Nanobody variants against a Halanaerobium DUF86 protein

The nanobody covered a mostly helical surface of its target, a DUF86 domain-containing protein from Halanaerobium, where nonpolar side chains lay among glutamates, aspartates and lysines. All structures were computed, and each outcome came from comparing predicted interfaces rather than from measurement.

Target sequence: MVDAEVVRNKLEHLEEYINDLEEYQDLSLERLAGDKVLFRYLERTIHLAVDSVLNIGSHIISDERLGNPKVNSEIIEILAENHIIKENVESYIKMAKFRNVIVHDYAEIDPEILLMIIKENVIDLKVIFRWYMEYID

Starting nanobody: EVQLVESGGGLVQPGRSLTLSCAASGFTVSNYIMGWYRQAPGKQRELVAAIGYRYTTYADSVKGRFTISRDNAKNSIYLQMNSLRPEDTALYYCARVDPFLGGEAAYYWGQGTQVTVSS

A model of the two together, with the target as the first chain:
């Protein structure tokens, strides 16, 4: 059984990260590559947002007894099987796998890759945020 | 099997235009971020333009002169290069990009097509 107040509190943090990323939709590659503070801020914010998506999903799966994911991508698969993630499942699977790559490599992501994520994938974070909100209503 | 085949390069005078083509096989271009990169002798490969399903991105040095486009029916991407300059001289690569793979694994590269801009 999902504790809606716990999930709602986690969603407030996710919303904050999404709003922070949305401010940079017009960012240029040259600006991002040339500003180390901005680069680290956005890289960290993406990391926190992806972690938040996975942590909320894992919490729901545990409380509802929907499965026992062994890796991050299985969290996404279980949410999709249970109609919490309603479309674009492959995008969210890639997002879950990305979390593992960052942690294992310890290397900074290429500025152009970070920019592509900011420009193309913040909408995916907004959509799953809405699905999570709908789920706990 | 994934393949990317670039064409349309050549020798042109400054101020002229060229169109590069990249034909893809083994995957659907509209399902990925696709990009044009270039590498001049002695320099690192750099992004020129990229096209996703929502947005395009250009290097500052080519904004207003180059246009990336996609033709889903031909499973191809293009780079329209206007007002060419000698500093645009490079080997131009088509790339399929999966940003969530990170590092070198994020890119699948074509063989490249040479663009030379000189008098």
């Amino acid at each position: 059984m999902v504790d809606a107040e716990v999930v709602r509190n986690k969603l407030e943090h996710l919303e904050e990260y999404i709003n922070d990323l949305e401010e940079y939709q017009d960012l240029s590659l040259e600006r991002l590559a040339g500003d180390k503070v901005l680069f680290r801020y956005l890289e960290r914010t993406i990391h926190l947002a992806v972690d938040s998506v996975l942590n909320i999903g894992s919490h729901i799966i545990s409380d509802e007894r929907l499965g026992n994911p062994k890796v991050n991508s299985e969290i996404i698969e279980i949410l999709a099987e249970n109609h919490i993630i309603k479309e674009n499942v492959e995008s969210y699977i890639k997002m879950a796998k990305f979390r593992n790559v960052i942690v294992h490599d310890y290397a900074e992501i290429d500025p152009e890759i970070l920019l592509m994520i900011i420009k193309e994938n913040v909408i995916d974070l907004k959509v799953i945020f809405r699905w999570y909100m709908e789920y706990i209503d | 099997e994934v393949q990317l085949v670039e064409s349309g390069g050549g020798l042109v005078q400054p101020g002229r235009s060229l169109t590069l083509s990249c034909a893809a096989s083994g995957f659907t271009v509209s399902n990925y971020i696709m990009g044009w990169y270039r590498q001049a002798p002695g320099k690192q490969r750099e992004l020129v333009a990229a096209i996703g399903y929502r947005y395009t991105t250009y290097a500052d040095s080519v904004k207003g002169r180059f246009t990336i486009s996609r033709d889903n029916a031909k499973n191809s991407i293009y780079l329209q290069m206007n007002s060419l300059r000698p500093e645009d001289t490079a080997l131009y690569y088509c790339a399929r990009v999966d940003p969530f793979l990170g590092g070198e694994a994020a890119y699948y590269w074509g063989q490249g097509t040479q663009v030379t801009v000189s008098s």

Numbering is sequential along each chain, not by an antibody scheme. Every change was made in the nanobody, and the residues it contacted belong to the target. Each variant was built on and compared with the baseline, the best design up to that point.

1. Tyr53Arg + Tyr107Leu replaced two tyrosines. Tyr53 in CDR2 had hydrogen-bonded to Glu120 through its backbone, while Tyr107 in CDR3 had bonded to Glu112 and rested against Ile113. Relative to the baseline, the pair made the predicted interaction weaker and was dropped. Arg53 formed salt bridges with Glu120 and Asp124, but the binder shifted, its Arg54 lost a bridge to Asp124, and Leu107 found no lasting contact. The new arginine may merely have displaced its neighbour, leaving the loss at 107 uncompensated.

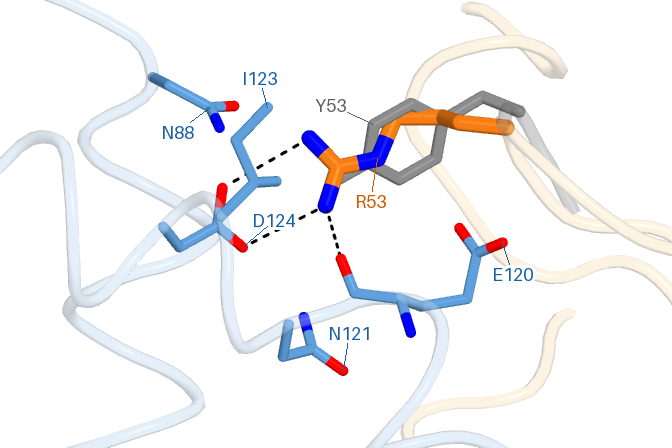
Tyr53Arg, with the old side chain gray, the new one orange, and target residues including Glu120 and Asp124 blue. Throughout, dashed lines are the polar contacts of just the one model drawn; the text goes by what most predictions agree on, which may be fewer bonds.

2. Ile33Val + Arg54Lys + Phe100Ile altered all three CDRs. Ile33 had touched Met116 and Glu120; Arg54 had engaged Glu120, Ile123 and Asp124; and Phe100 had nestled among Lys94, Met95, Phe98, Ile117 and Asn121. With these changes in place, predicted binding was far weaker, and the baseline stood. The binder could not be placed reliably, so contacts offered no explanation, though shrinking two nonpolar interface residues was a plausible cost.

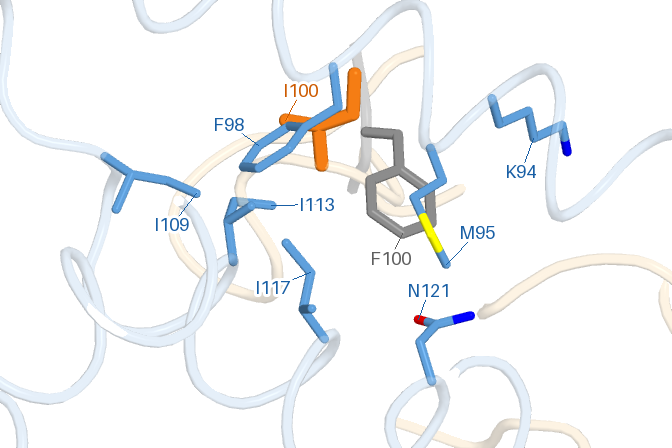
Phe100Ile laid onto the earlier pose, near target Lys94, Met95, Phe98 and Ile117.

3. Tyr53Ser + Thr57Ile + Phe100Tyr changed the residue whose backbone met Glu120, a CDR2 threonine without a consistent partner, and the ring beside Phe98 and Ile117. This binder was a far stronger predicted hit and became the baseline. In a shifted pose, Ile57 lay against Leu115, Met116 and Lys119, Tyr100 hydrogen-bonded to Asn121, and Ser53 bonded to Glu120. Both the added nonpolar contact and the new hydroxyl bonds could have helped, but their shares could not be separated.

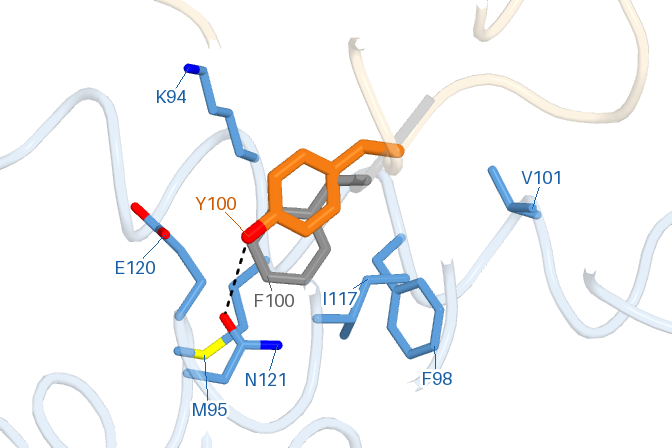
Phe100Tyr among target Lys94, Phe98, Ile117 and Asn121.

4. Tyr55Thr + Val97Met + Tyr107Leu came next. Tyr55 in CDR2 had lain along Lys119 and Glu120, bonding to Glu120 and the Met116 backbone. In CDR3, Val97 had touched Met116, and Tyr107 had bonded to Asp110 and Glu112. Predicted affinity decreased, and the baseline was kept. Thr55 stayed on the helix, Met97 touched Glu112 instead of Met116, and Leu107 only grazed Asp110. Leucine's inability to bond to the two carboxylates was one possible cause.

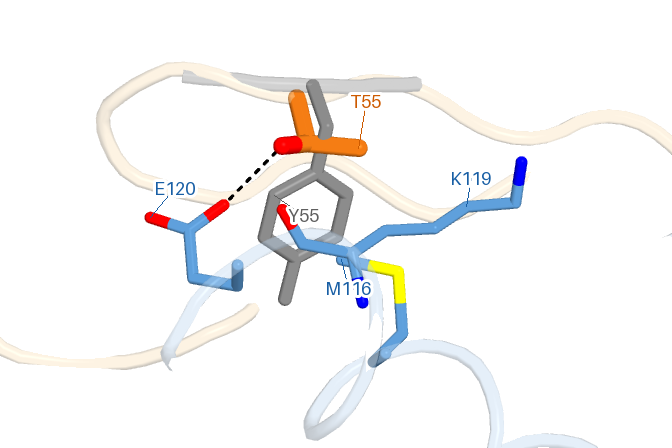
Tyr55Thr beside target Met116, Lys119 and Glu120.

5. Tyr100Gln exchanged the CDR3 ring that had contacted Lys94, Phe98 and Ile117 and bonded to Asn121. The change was computed to be strongly unfavorable and was not kept. Gln100 held no stable contact, and the binder moved, with Ile57 leaving Lys119. A flexible amide apparently could not replace a broad ring on this largely nonpolar patch.

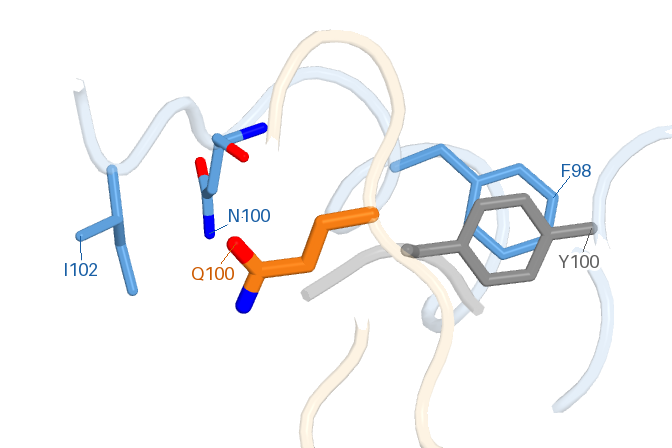
Tyr100Gln, with the old binder laid onto the new pose, near target Phe98, Asn100 and Ile102.

6. Thr56Ile altered a CDR2 residue with no regular target contact. It left the predicted interaction neither stronger nor weaker, so the baseline remained. Ile56 also lacked a partner, which probably explained the indifference, although binder Ser53 lost its hydrogen bond to Glu120.

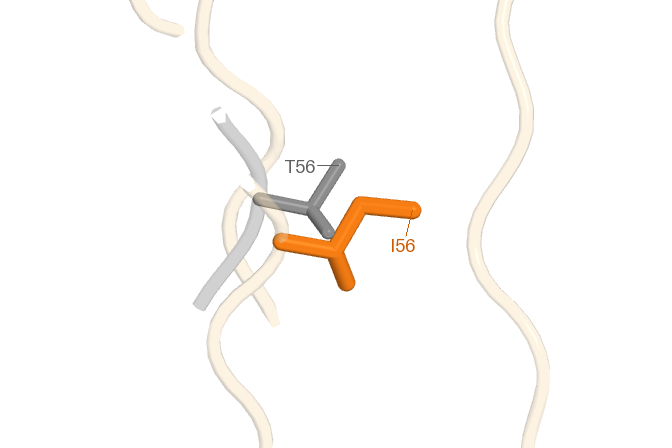
Thr56Ile, with no target residue near enough to be drawn.

7. Tyr55Lys + Leu101Trp replaced the ring lying along Lys119 and Glu120 and a CDR3 leucine that had no settled contact. With both in place, modelled binding was far weaker, and neither was retained. Trp101 reached Val50, Met95, Phe98 and Ile117, among others, but the pose changed, separating binder Tyr100 from Phe98 and Pro99 from Ile117. Lys55 sat against the like-charged Lys119. Competition within CDR3 for one patch, charge repulsion, or both may have outweighed the new contacts.

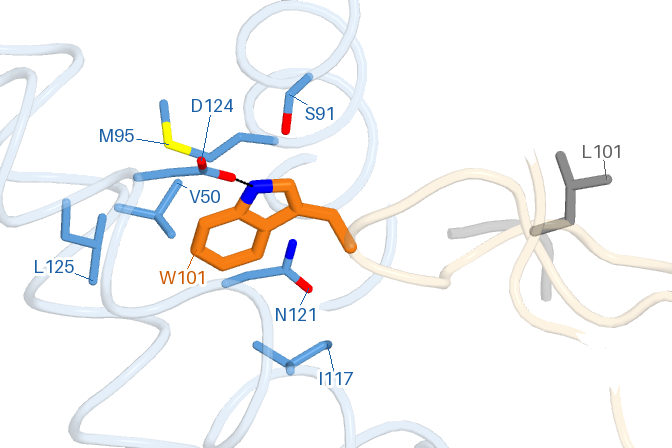
Leu101Trp, with the old binder laid onto the new pose, near target Val50, Met95, Ile117 and Asp124.

8. Ser53Ala + Tyr55Phe removed two CDR2 hydroxyls. Both residues had hydrogen-bonded to Glu120, and Tyr55 also to the Met116 backbone. The resulting binder was a stronger predicted hit and became the baseline. Phe55 covered Met116, Lys119 and Glu120, while the backbones of Ala53 and Arg54 bonded to Glu120. Burying a hydroxyl costs its bonds to water, so these two may have been poor value where the backbone could satisfy the glutamate.

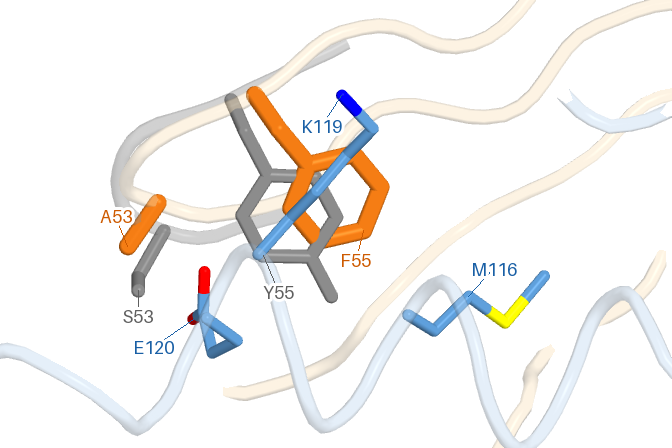
Ser53Ala + Tyr55Phe beside target Met116, Lys119 and Glu120.

9. Ile57Trp enlarged the side chain seated against Leu115, Met116 and Lys119. Predicted affinity fell sharply, and isoleucine stayed. Trp57 met Leu29 and Glu112 instead, the binder shifted, and its Tyr100 lost Ile117. The indole was probably too bulky for the original seat.

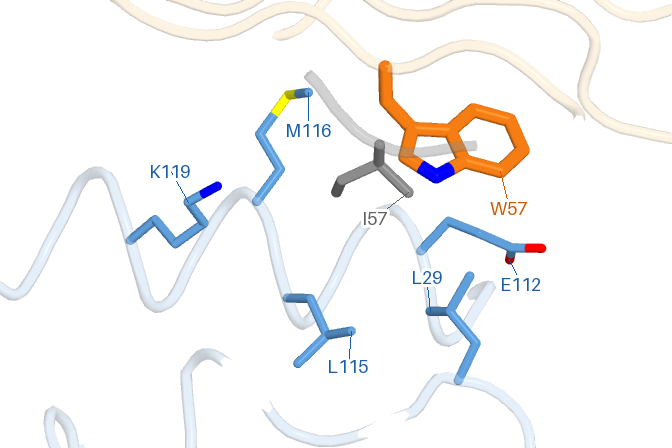
Ile57Trp with target Leu29, Glu112, Leu115, Met116 and Lys119.

10. Tyr107Asn shortened the residue that had bonded to Asp110 and Glu112 and leaned on Ile113. The change was predicted to be unfavorable and was set aside. Asn107 made no persistent contact, suggesting that a polar group was of little use without the length to reach the acidic pair.

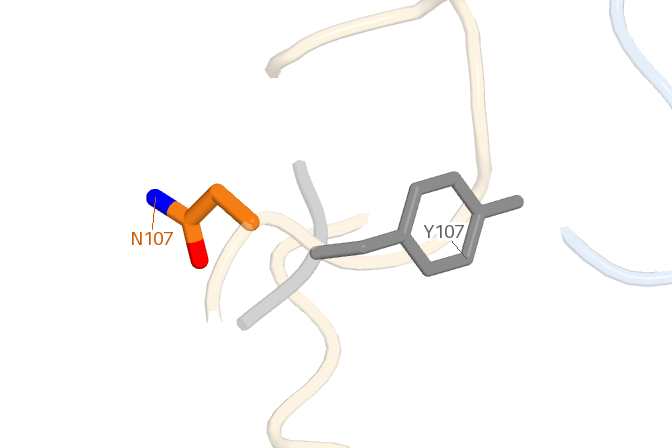
Tyr107Asn, with the old binder laid onto the new pose and no target residue near enough to be drawn.

11. Gly52Tyr + Phe55Ala + Tyr107Gly added one ring and removed two. Gly52 in CDR2 had brushed Glu120, Phe55 had covered Met116, Lys119 and Glu120, and Tyr107 had held Asp110, Glu112 and Ile113. Together the changes made the predicted interaction far weaker and were discarded. No dependable pose emerged, so crowding at 52 and lost ring contacts remained conjectures.

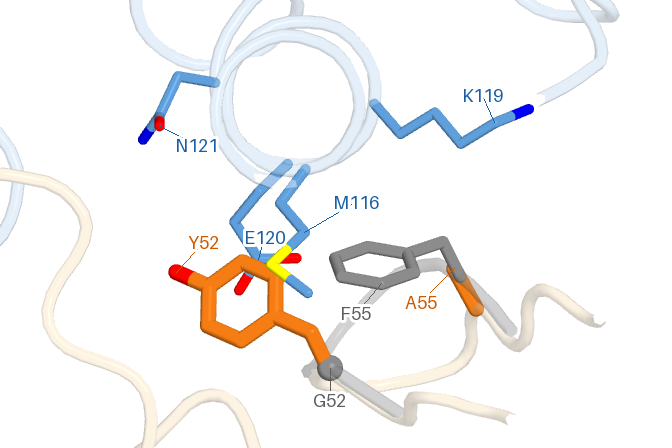
Gly52Tyr + Phe55Ala laid onto the earlier pose, near target Met116, Lys119, Glu120 and Asn121.

12. Val97Leu + Tyr100Trp + Leu101Trp enlarged three CDR3 residues. Val97 had touched Met116, Tyr100 had contacted Lys94, Phe98, Ile117 and Asn121, and Leu101 had skimmed target Val101. With all three in place, predicted binding was about the same, and the baseline stood. Leu97 kept Met116, Trp100 added Ile46, Val50, Met95 and a bond to Asp124, and Trp101 lay against Lys94 and Lys97. The extra contacts did not explain the level result; gains and costs may have cancelled.

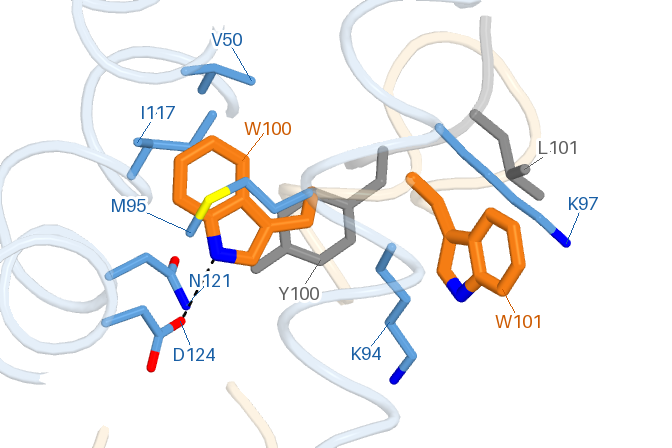
Tyr100Trp + Leu101Trp with target Val50, Lys94, Met95, Lys97 and Asp124.

13. Tyr107Arg put a positive charge where the ring had bonded to Asp110 and Glu112 and touched Ile113. This binder was a comparable predicted hit, and tyrosine was retained. Arg107 formed salt bridges with both acids but gave up Ile113. Unlike asparagine, it reached the pair, and charge pairing seemed to offset the lost packing.

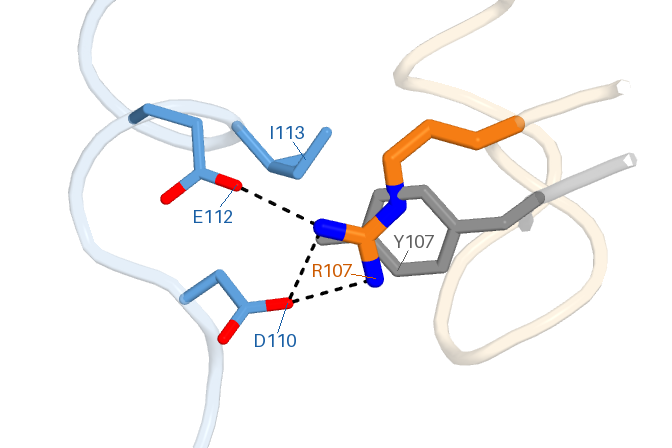
Tyr107Arg beside target Asp110, Glu112 and Ile113.

14. Pro99Ile replaced a CDR3 proline resting on Ile113 and Ile117. Computed affinity decreased, so proline stayed. Ile99 kept both contacts and added Met116, but binder Val97 lost Met116, and Tyr100 no longer packed against Ile117 or Asn121. Proline's rigid backbone may have held its neighbours in position.

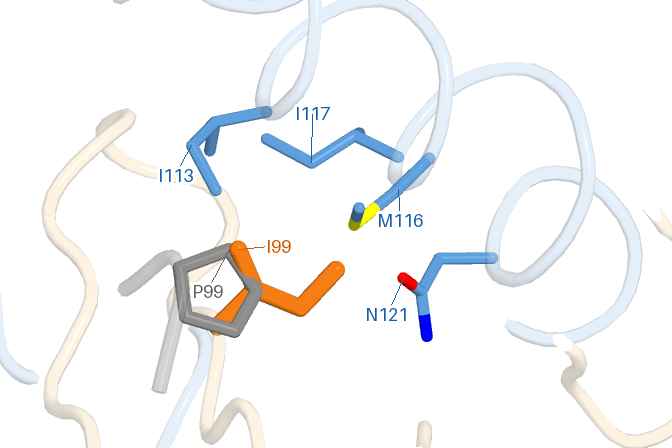
Pro99Ile with target Ile113, Met116, Ile117 and Asn121.

15. Tyr100Val put a small branched residue in place of the ring spanning Lys94, Phe98, Ile117 and Asn121. The change was modelled as unfavorable and was not carried forward. Val100 retained Lys94 and Phe98 but lost the other two, so it was probably too short to fill the site.

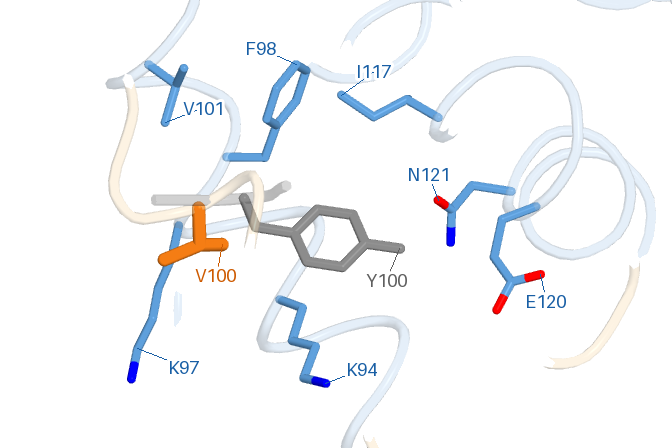
Tyr100Val among target Lys94, Phe98, Ile117 and Asn121.

16. Tyr100Trp alone enlarged the same ring, which had packed against those residues and bonded to Asn121. It made the predicted interaction stronger than the baseline's and was adopted. Trp100 kept the packing partners, extended to Ile46, Val50 and Met95, and hydrogen-bonded to Asp124. The indole likely filled the site more fully, implying that Val97Leu, Leu101Trp or both had masked its benefit in variant 12.

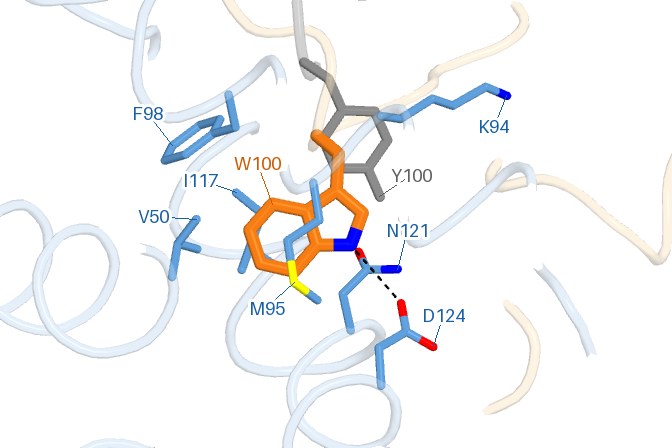
Tyr100Trp among target Val50, Met95, Phe98, Ile117 and Asp124.

Variant 16 was the best design overall. It carried Tyr53Ala + Tyr55Phe + Thr57Ile + Phe100Trp relative to the start, with a confidently modelled interface and far stronger predicted binding.

Final nanobody: EVQLVESGGGLVQPGRSLTLSCAASGFTVSNYIMGWYRQAPGKQRELVAAIGARFTIYADSVKGRFTISRDNAKNSIYLQMNSLRPEDTALYYCARVDPWLGGEAAYYWGQGTQVTVSS

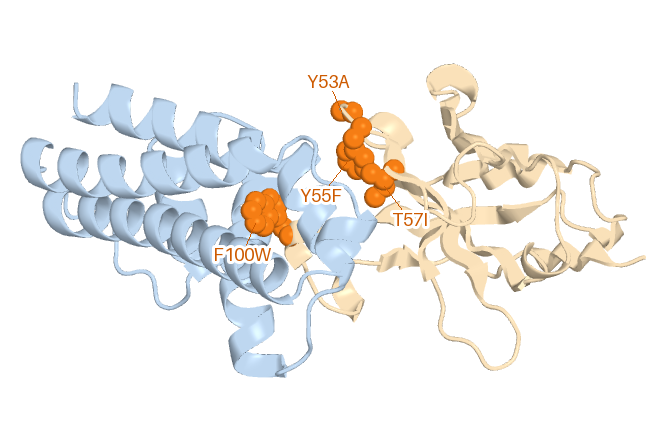
The final complex, with the target pale blue, the binder pale orange, and side chains that differ from the start as orange spheres.

For this target, the predictions favored a large aromatic residue at binder position 100, best of all tryptophan, in the site lined by target Val50, Met95, Phe98 and Ile117, with proline before it at 99. Along the target helix from Leu115 to Glu120, they favored a nonpolar CDR2 face of Ala53, Phe55 and Ile57, with backbone hydrogen bonds to Glu120, although these residues were introduced only in combinations. Binder position 107 did best with a long side chain able to bond to target Asp110 and Glu112, either tyrosine or arginine, while 56 tolerated isoleucine. The predictions argued against glutamine or valine at 100, tryptophan at 57, isoleucine at 99 and asparagine at 107. Less certainly, because other changes came with them, they also argued against losing the ring at 55, leucine or glycine at 107, and tryptophan at 101.